Reshaping a helical minibinder against a DUF1643 protein

A tyrosine on one of the target's helices was the landmark of this site, with side chains from two binder helices gathered around it. The target was a DUF1643 domain-containing protein from Flavobacteriales, and the binder a 64-residue miniprotein. All structures and binding outcomes described here were predicted, and none was measured.

Target sequence: MEYSFKLNRSAVISKNKKYRYELSRVWSESPKITFIMLNPSVGNETYDDKTIKRLIFFTKKFGYGGFYVGNIFPNINTKVNDLYLDVSHDEKKNRKHVSSMINKSESVVYAWGKTIDKPPNWIDKIVDKPMCFGFNKNGTPKHPLYLRKSTSLISFR

Starting binder: NYESEEERREDRISKMINLKFLLKELVETGSEKVLREILKMVVKLDEEELKEFVKVAEVVLAQQ

Co-folded model of the target and the binder:
């Protein structure tokens, strides 16, 4: 039997390049994990920003075959105060992509940081057993940047 | 302390994002419970926050 291992690096980015609806890094047929973040930075199909590098490290540490990144806001590299006033992105399209990544994954990790107090209903209603890296002081799920390499996943709820 | 000013700005932003999600949920479900939660937050907003919330509501309406 021939061993088949397909390394996959992908992103779904809008035509105007303002929005990223999906990002993936896949290195084996083992189960996948989806991280739900606030909004994308500069990472794309070919470029790993600091956050994506941390996610690669943790995903391999936890024994998964790859990961997807979904975002509450698809706005690439946008200041937080601009996120909630933007009317131009296709929210229905973003929700469809996030749902699809969740459905492809064995596990889902909330990792959006301290900005959003409670899980958005449209995400939380489709995730049965969300995990996180830990909790910020205000009870929000930690962002993976600057976490110790020894950090483990815990139950979000 | 300068960090406390940044903390106030972040808190204001967090309120607006959370209110946006509640407004969207209200539009999608018509839930009285969600409406009550929105109202509890809105009555506590200062004048500048209320002006910003009106902008948020306009965004939600434009996305209908």
């Amino acid at each position: 039997m021939e061993y088949s291992f397909k390394l996959n690096r992908s992103a779904v980015i809008s035509k105007n390049k303002k929005y990223r609806y999906e990002l993936s890094r896949v290195w084996s047929e083992s189960p996948k994990i989806t991280f739900i973040m606030l909004n994308p930075s500069v990472g794309n199909e070919t470029y790993d920003d600091k956050t994506i590098k941390r996610l690669i490290f943790f995903t391999k540490k936890f024994g998964y075959g790859g990961f997807y990144v979904g975002n509450i806001f698809p706005n690439i590299n946008t200041k937080v105060n601009d996120l909630y006033l933007d009317v131009s992105h296709d929210e229905k399209k973003n929700r469809k992509h996030v749902s699809s990544m969740i459905n492809k994954s064995e596990s889902v990790v909330y990792a959006w940081g301290k900005t959003i107090d409670k899980p958005p209903n449209w995400i939380d209603k489709i995730v049965d057993k969300p995990m996180c890296f830990g909790f910020n002081k205000n009870g929000t799920p930690k962002h993976p940047l600057y976490l110790r390499k020894s950090t483990s996943l815990i139950s979000f709820r | 302390n300068y960090e406390s000013e940044e903390e106030r700005r972040e808190d204001r932003i967090s309120k607006m994002i959370n209110l946006k999600f509640l407004l969207k949920e209200l539009v999608e479900t018509g839930s009285e419970k969600v409406l009550r939660e929105i109202l509890k937050m809105v009555v506590k907003l200062d004048e500048e926050e209320l002006k910003e919330f009106v902008k948020v509501a306009e965004v939600v309406l434009a996305q209908q």

That tyrosine, target Y84, met I13, M16, I17 and K20 from the binder's first helix, and E52 and V56 from its third. Nearby, binder F21 lay against a hydrophobic patch formed by target I72, F73, I116 and P120. Each mutant was made from the incumbent, the best design so far, and compared with it.

E37->R, in the second helix, was predicted to be neutral. The glutamate had formed a salt bridge with target K118, whereas arginine rested against that lysine despite their like charges. The bridge apparently contributed little, and the starting design was kept.

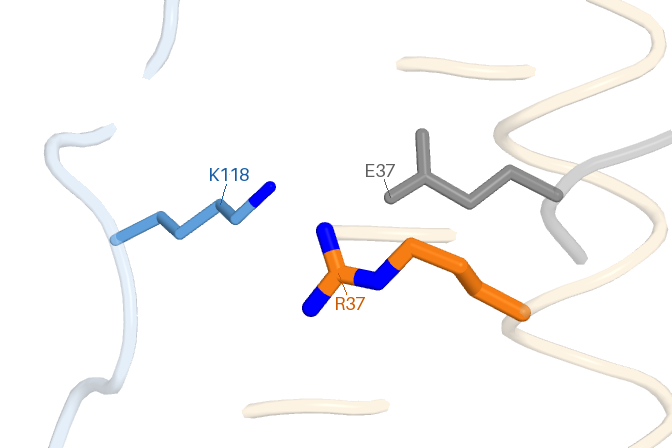
E37->R beside target K118, with the old side chain gray, the new one orange and the target residue blue. In every panel, a dashed line is a polar contact in that particular model; some don't hold up in repeat predictions, and the text doesn't count them.

I17->L, in the first helix, also left predicted binding about the same. Leucine retained the contacts with target F73, Y84 and I116 and reached L83 as well, but the incumbent stayed.

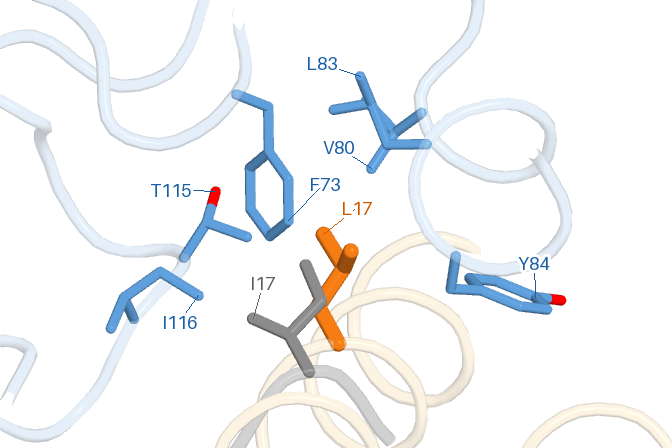
I17->L among target F73, L83, Y84 and I116.

E28->F + E52->M was predicted to bind worse. Binder E28 had paired with target R95, and E52 had hydrogen-bonded to target Y84. Nonpolar replacements would be poor partners for either interaction, but the mutant could not be placed reliably on the target, and the blame could not be divided.

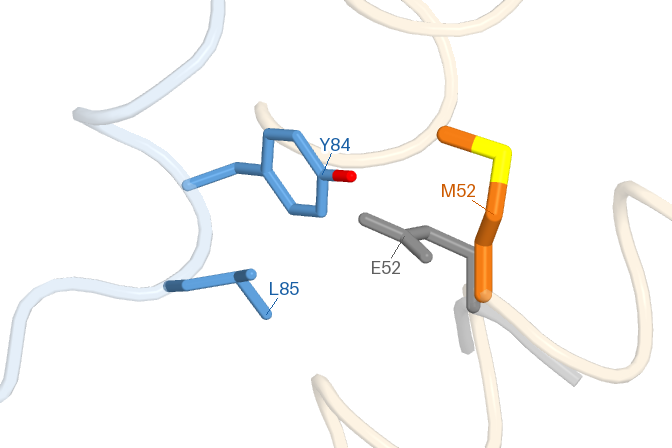
E52->M near target Y84 and L85.

K24->Q, in the first helix, gave a predicted gain. Lysine's salt bridge with target E91 gave way to a hydrogen bond from glutamine to target R95. A neutral amide may suit a spot near both charges better than a cation does. Binder F21 also exchanged target I116 for W122, and binder E25 bonded to target N121, while binder N18 lost some contact with target D117. This mutant became the incumbent.

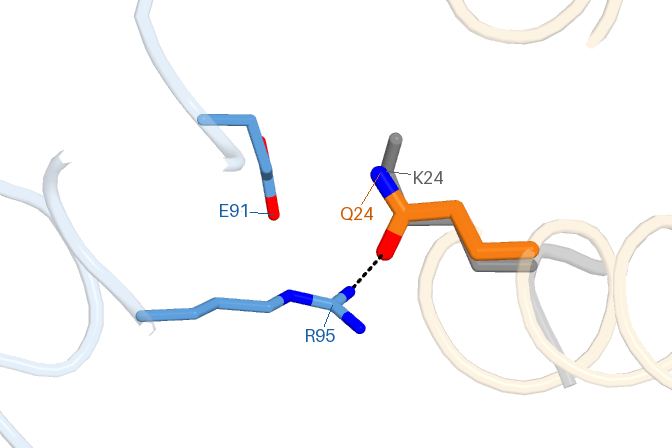
K24->Q with target E91 and R95.

R12->L + I17->L underperformed in silico. Binder position 12, previously without a steady partner, only grazed target Y84, and L17 again added target L83. The contacts with target R95, N121 and W122 that had arrived with Q24 disappeared, which may have contributed.

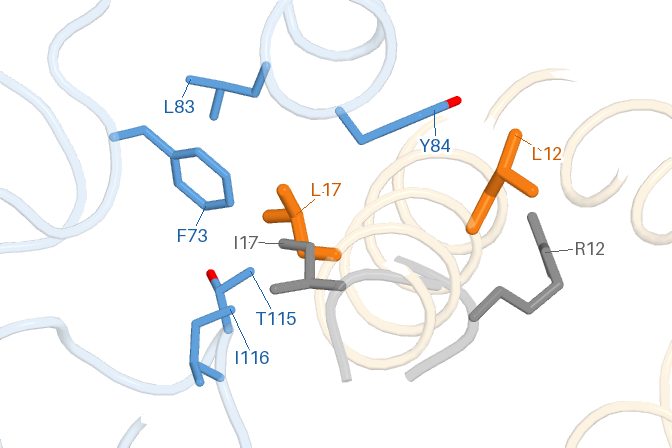
R12->L + I17->L near target F73, L83, Y84 and I116.

I17->L alone, now alongside Q24, was predicted to be deleterious. Leucine touched target T115 in place of I116, and the same links to target R95, N121 and W122 were lost. Leucine branches farther from the backbone than isoleucine, and that shape, tolerated in the starting design, seemed to suit this incumbent less well.

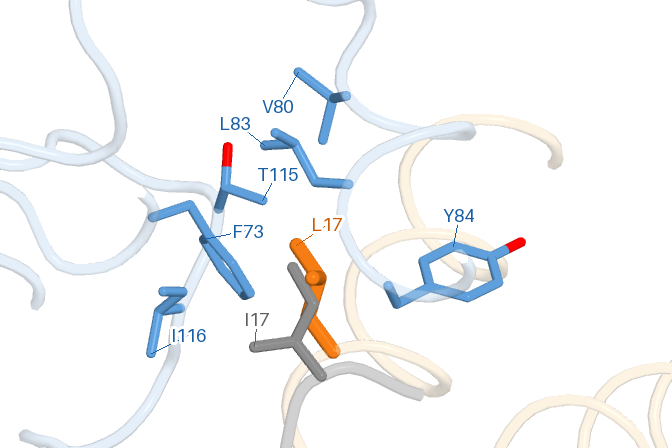
I17->L among target F73, Y84, T115 and I116.

S14->M made little difference to predicted binding. This first-helix serine had hydrogen-bonded to the target backbone at T115 and D117, whereas methionine simply lay against D117. The packing may have offset the lost bonds, but the substitution was not adopted.

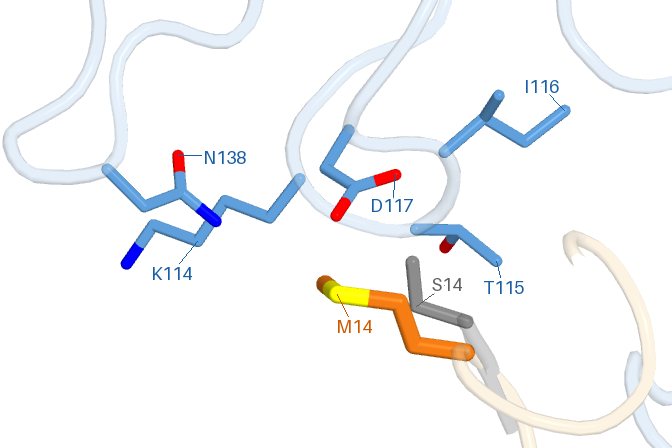
S14->M beside target T115, I116 and D117.

I13->T + K20->R came out level with the incumbent in silico. Threonine kept isoleucine's neighbours and added a hydrogen bond to target N81. Arginine, with its multiple donors, bonded to the target backbone at L83, Y84 and D86, where lysine had reached only Y84. The links to target R95, N121 and W122 were lost, however. The new bonds brought no net advantage, and the pair was set aside.

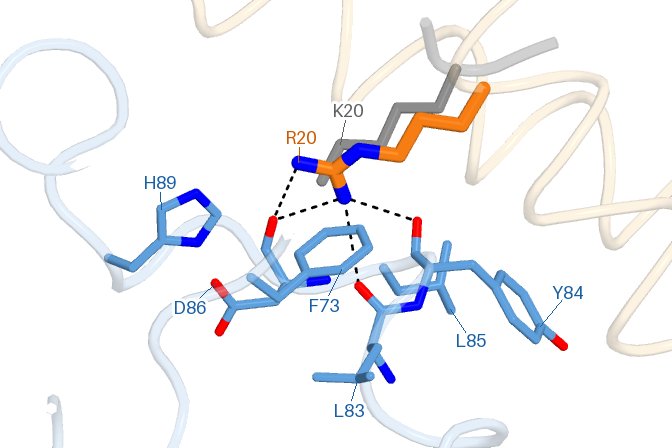
K20->R with target F73, L83, Y84 and D86.

I13->Y + I17->Y produced a large predicted loss. Between them, the isoleucines had fitted against target F73, V80, N81, Y84 and I116. No dependable model of the complex emerged, plausibly because there was too little room for both aromatic rings.

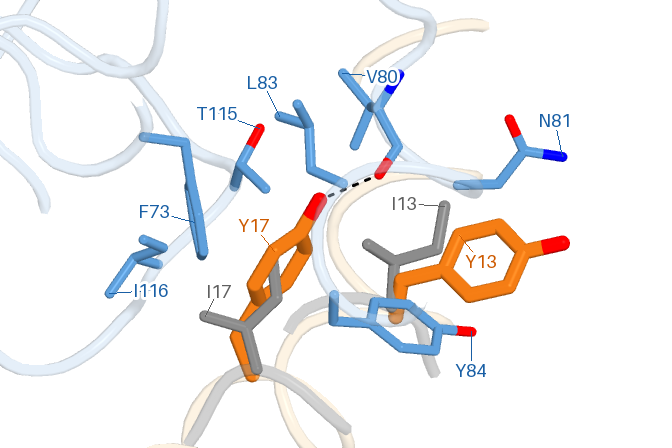
I13->Y + I17->Y near target F73, V80, N81 and Y84.

E52->V, in the third helix, was expected to reduce affinity. Valine still touched target Y84 but could not hydrogen-bond to it as glutamate had. With no other contacts changing, the result suggested that this polar interaction mattered.

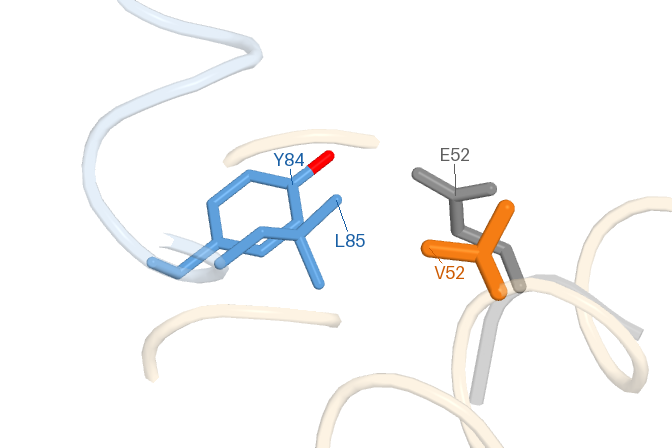
E52->V beside target Y84 and L85.

M16->K + V56->T was predicted to bind worse. Both original side chains had offered nonpolar surface to target Y84. Lysine stayed against it and bonded to target N81, while threonine bonded to the tyrosine itself, and binder K20 lost its bond to the target backbone. Polar groups must shed water to enter an interface, and the new bonds may not have repaid that cost.

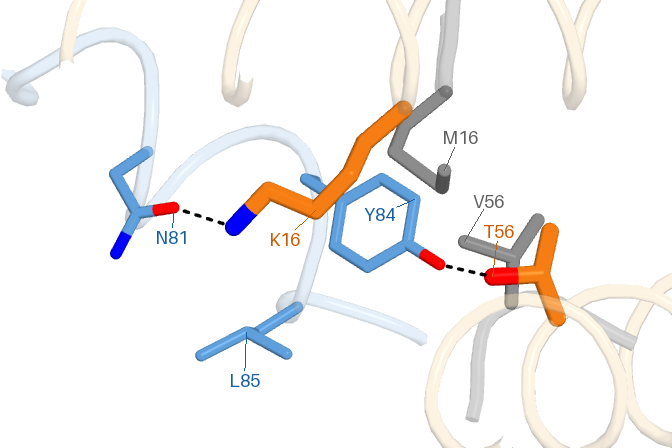
M16->K + V56->T with target N81, Y84 and L85.

A62->E, near the end of the third helix, was neutral in the prediction and was not retained. Glutamate made fuller contact with target V87 than alanine had, but extra packing at this peripheral spot seemed to count for little.

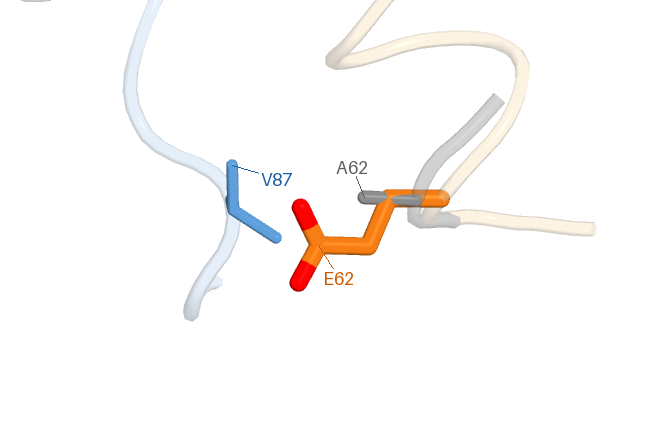
A62->E beside target V87.

R9->N + A62->D brought a predicted loss. In the first helix, asparagine only brushed target N81, as arginine had. Aspartate gave up alanine's faint contact with target V87, and binder R12 gained a hydrogen bond to target Y84. These small changes did not explain the outcome.

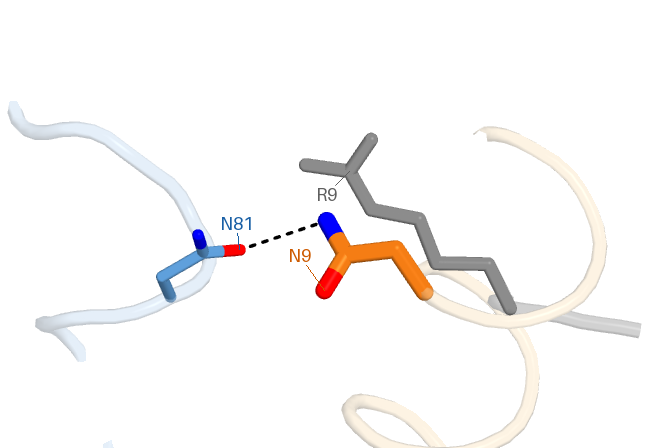
R9->N near target N81.

I17->L + K55->L was predicted to be deleterious. Position 55, in the binder's third helix, hardly reached target L85 with either side chain. The remaining contacts changed just as they had with I17->L alone on this incumbent, making that substitution the likelier cause.

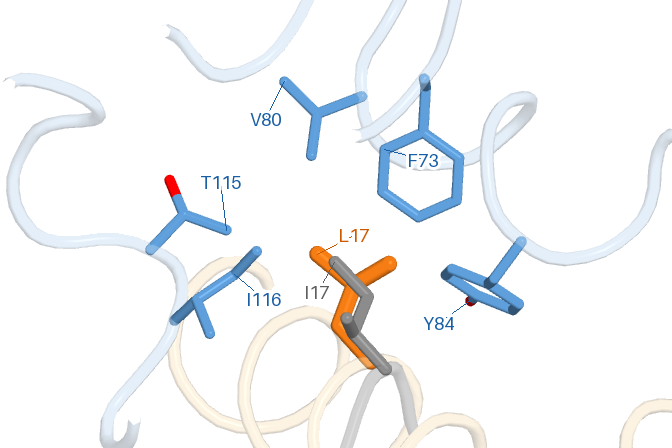
I17->L with target F73, Y84, T115 and I116.

I13->T + E25->K underperformed the incumbent in silico. Threonine again bonded to target N81, while lysine stayed against target N121 without glutamate's hydrogen bond. That bond had also vanished in a neutral mutant, so the charge reversal may have mattered more, although it was not tested alone.

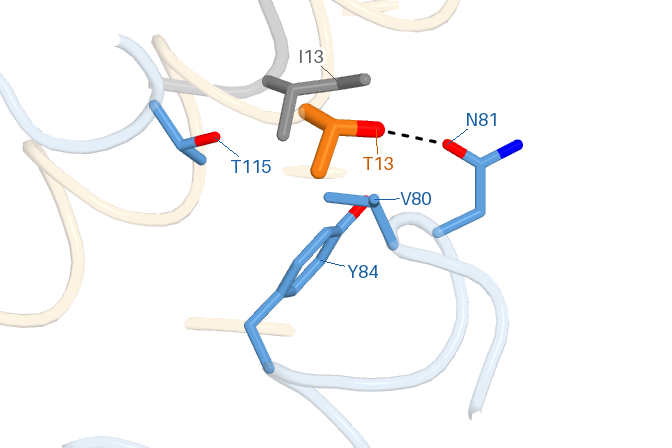
I13->T near target V80, N81 and Y84.

V56->W was predicted to bind far worse. Valine had sat directly against target Y84, and with tryptophan the binder found no convincing position. The bulky indole probably could not fit between the third helix and the tyrosine.

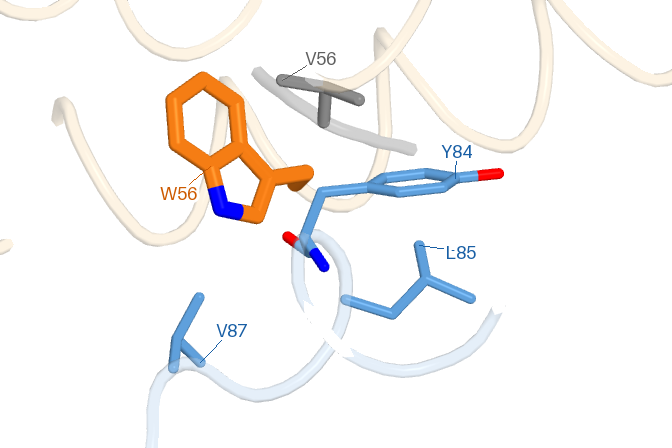
V56->W with target Y84, L85 and V87.

I13->T + F21->I was expected to enhance affinity greatly. Binder F21 had touched target I72, F73, P120 and W122, whereas the smaller isoleucine met F73, I116 and P120. Threonine kept only target V80. Binder I17 spread onto target L83 and T115, and binder N18 gained a bond to the T115 backbone, although the hydrogen bonds from binder Q24 and E25 were lost. A compact aliphatic side chain may have let the first helix settle more snugly against the target's loops. Earlier mutants containing T13 had shown no gain, which hinted at I21, but neither substitution was isolated. Both passed into the new incumbent.

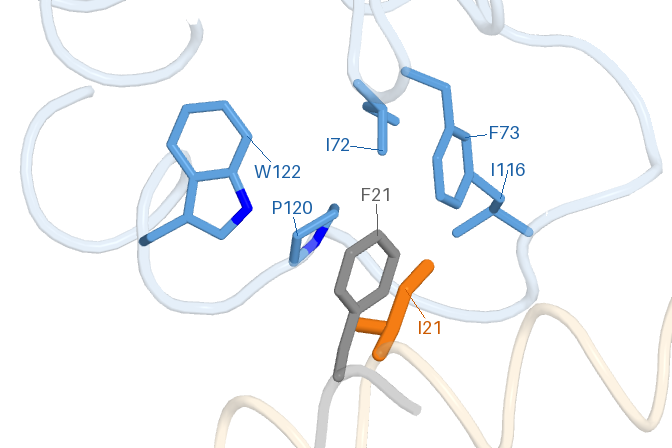
F21->I among target I72, F73, I116, P120 and W122.

N18->Y + V59->Q led to a large predicted loss, with no trustworthy bound structure. Binder N18 had hydrogen-bonded to the target backbone at T115 and D117, and binder V59 had rested on target L85 and V87. A ring in place of the small amide, or an amide facing those hydrophobic residues, could each have been responsible.

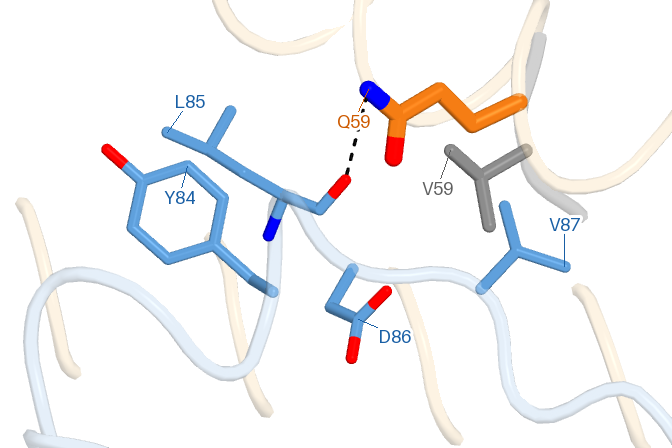
V59->Q near target Y84, L85, D86 and V87.

The best design overall carried I13->T + F21->I + K24->Q. Its interface was modelled with confidence, and it was predicted to bind far better than the starting design.

Final binder: NYESEEERREDRTSKMINLKILLQELVETGSEKVLREILKMVVKLDEEELKEFVKVAEVVLAQQ

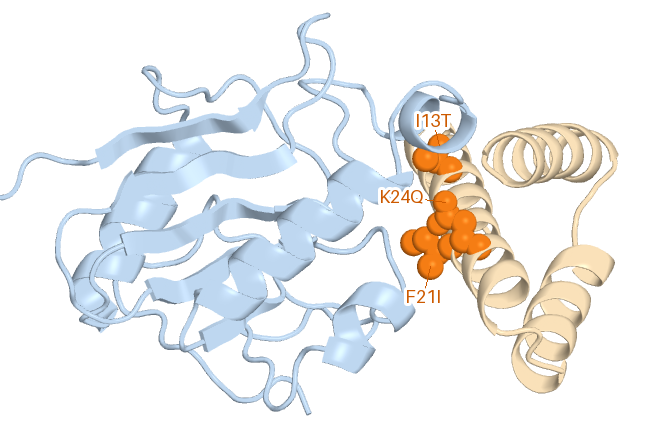
The final complex, with the target pale blue, the binder pale orange and the side chains that differ from the start as orange spheres.

The predictions favored a binder that enclosed target Y84 with nonpolar side chains of modest size, M16, I17 and V56, supported by hydrogen bonds from E52 and K20. Binder I17 and I21 covered the patch of target F73, I116 and P120, while binder V59 covered target L85 and V87. Small polar residues, binder S14 and N18, bonded to the backbone of the target loop from T115 to D117, although position 14 also accepted methionine. The preferred combination paired threonine at binder position 13 with isoleucine at 21 and kept neutral glutamine at 24, even though its bond to target R95 did not persist.

The predictions disfavored aromatic bulk around the tyrosine, polar replacements for binder M16 and V56 together, removal of the E52 hydrogen bond and, once Q24 was present, leucine at 17. Paired substitutions argued more tentatively for keeping binder N18, E25, E28 and V59. Changes at binder positions 37 and 62 offered no predicted benefit, and the fit of the central side chains appeared to matter more than added hydrogen bonds.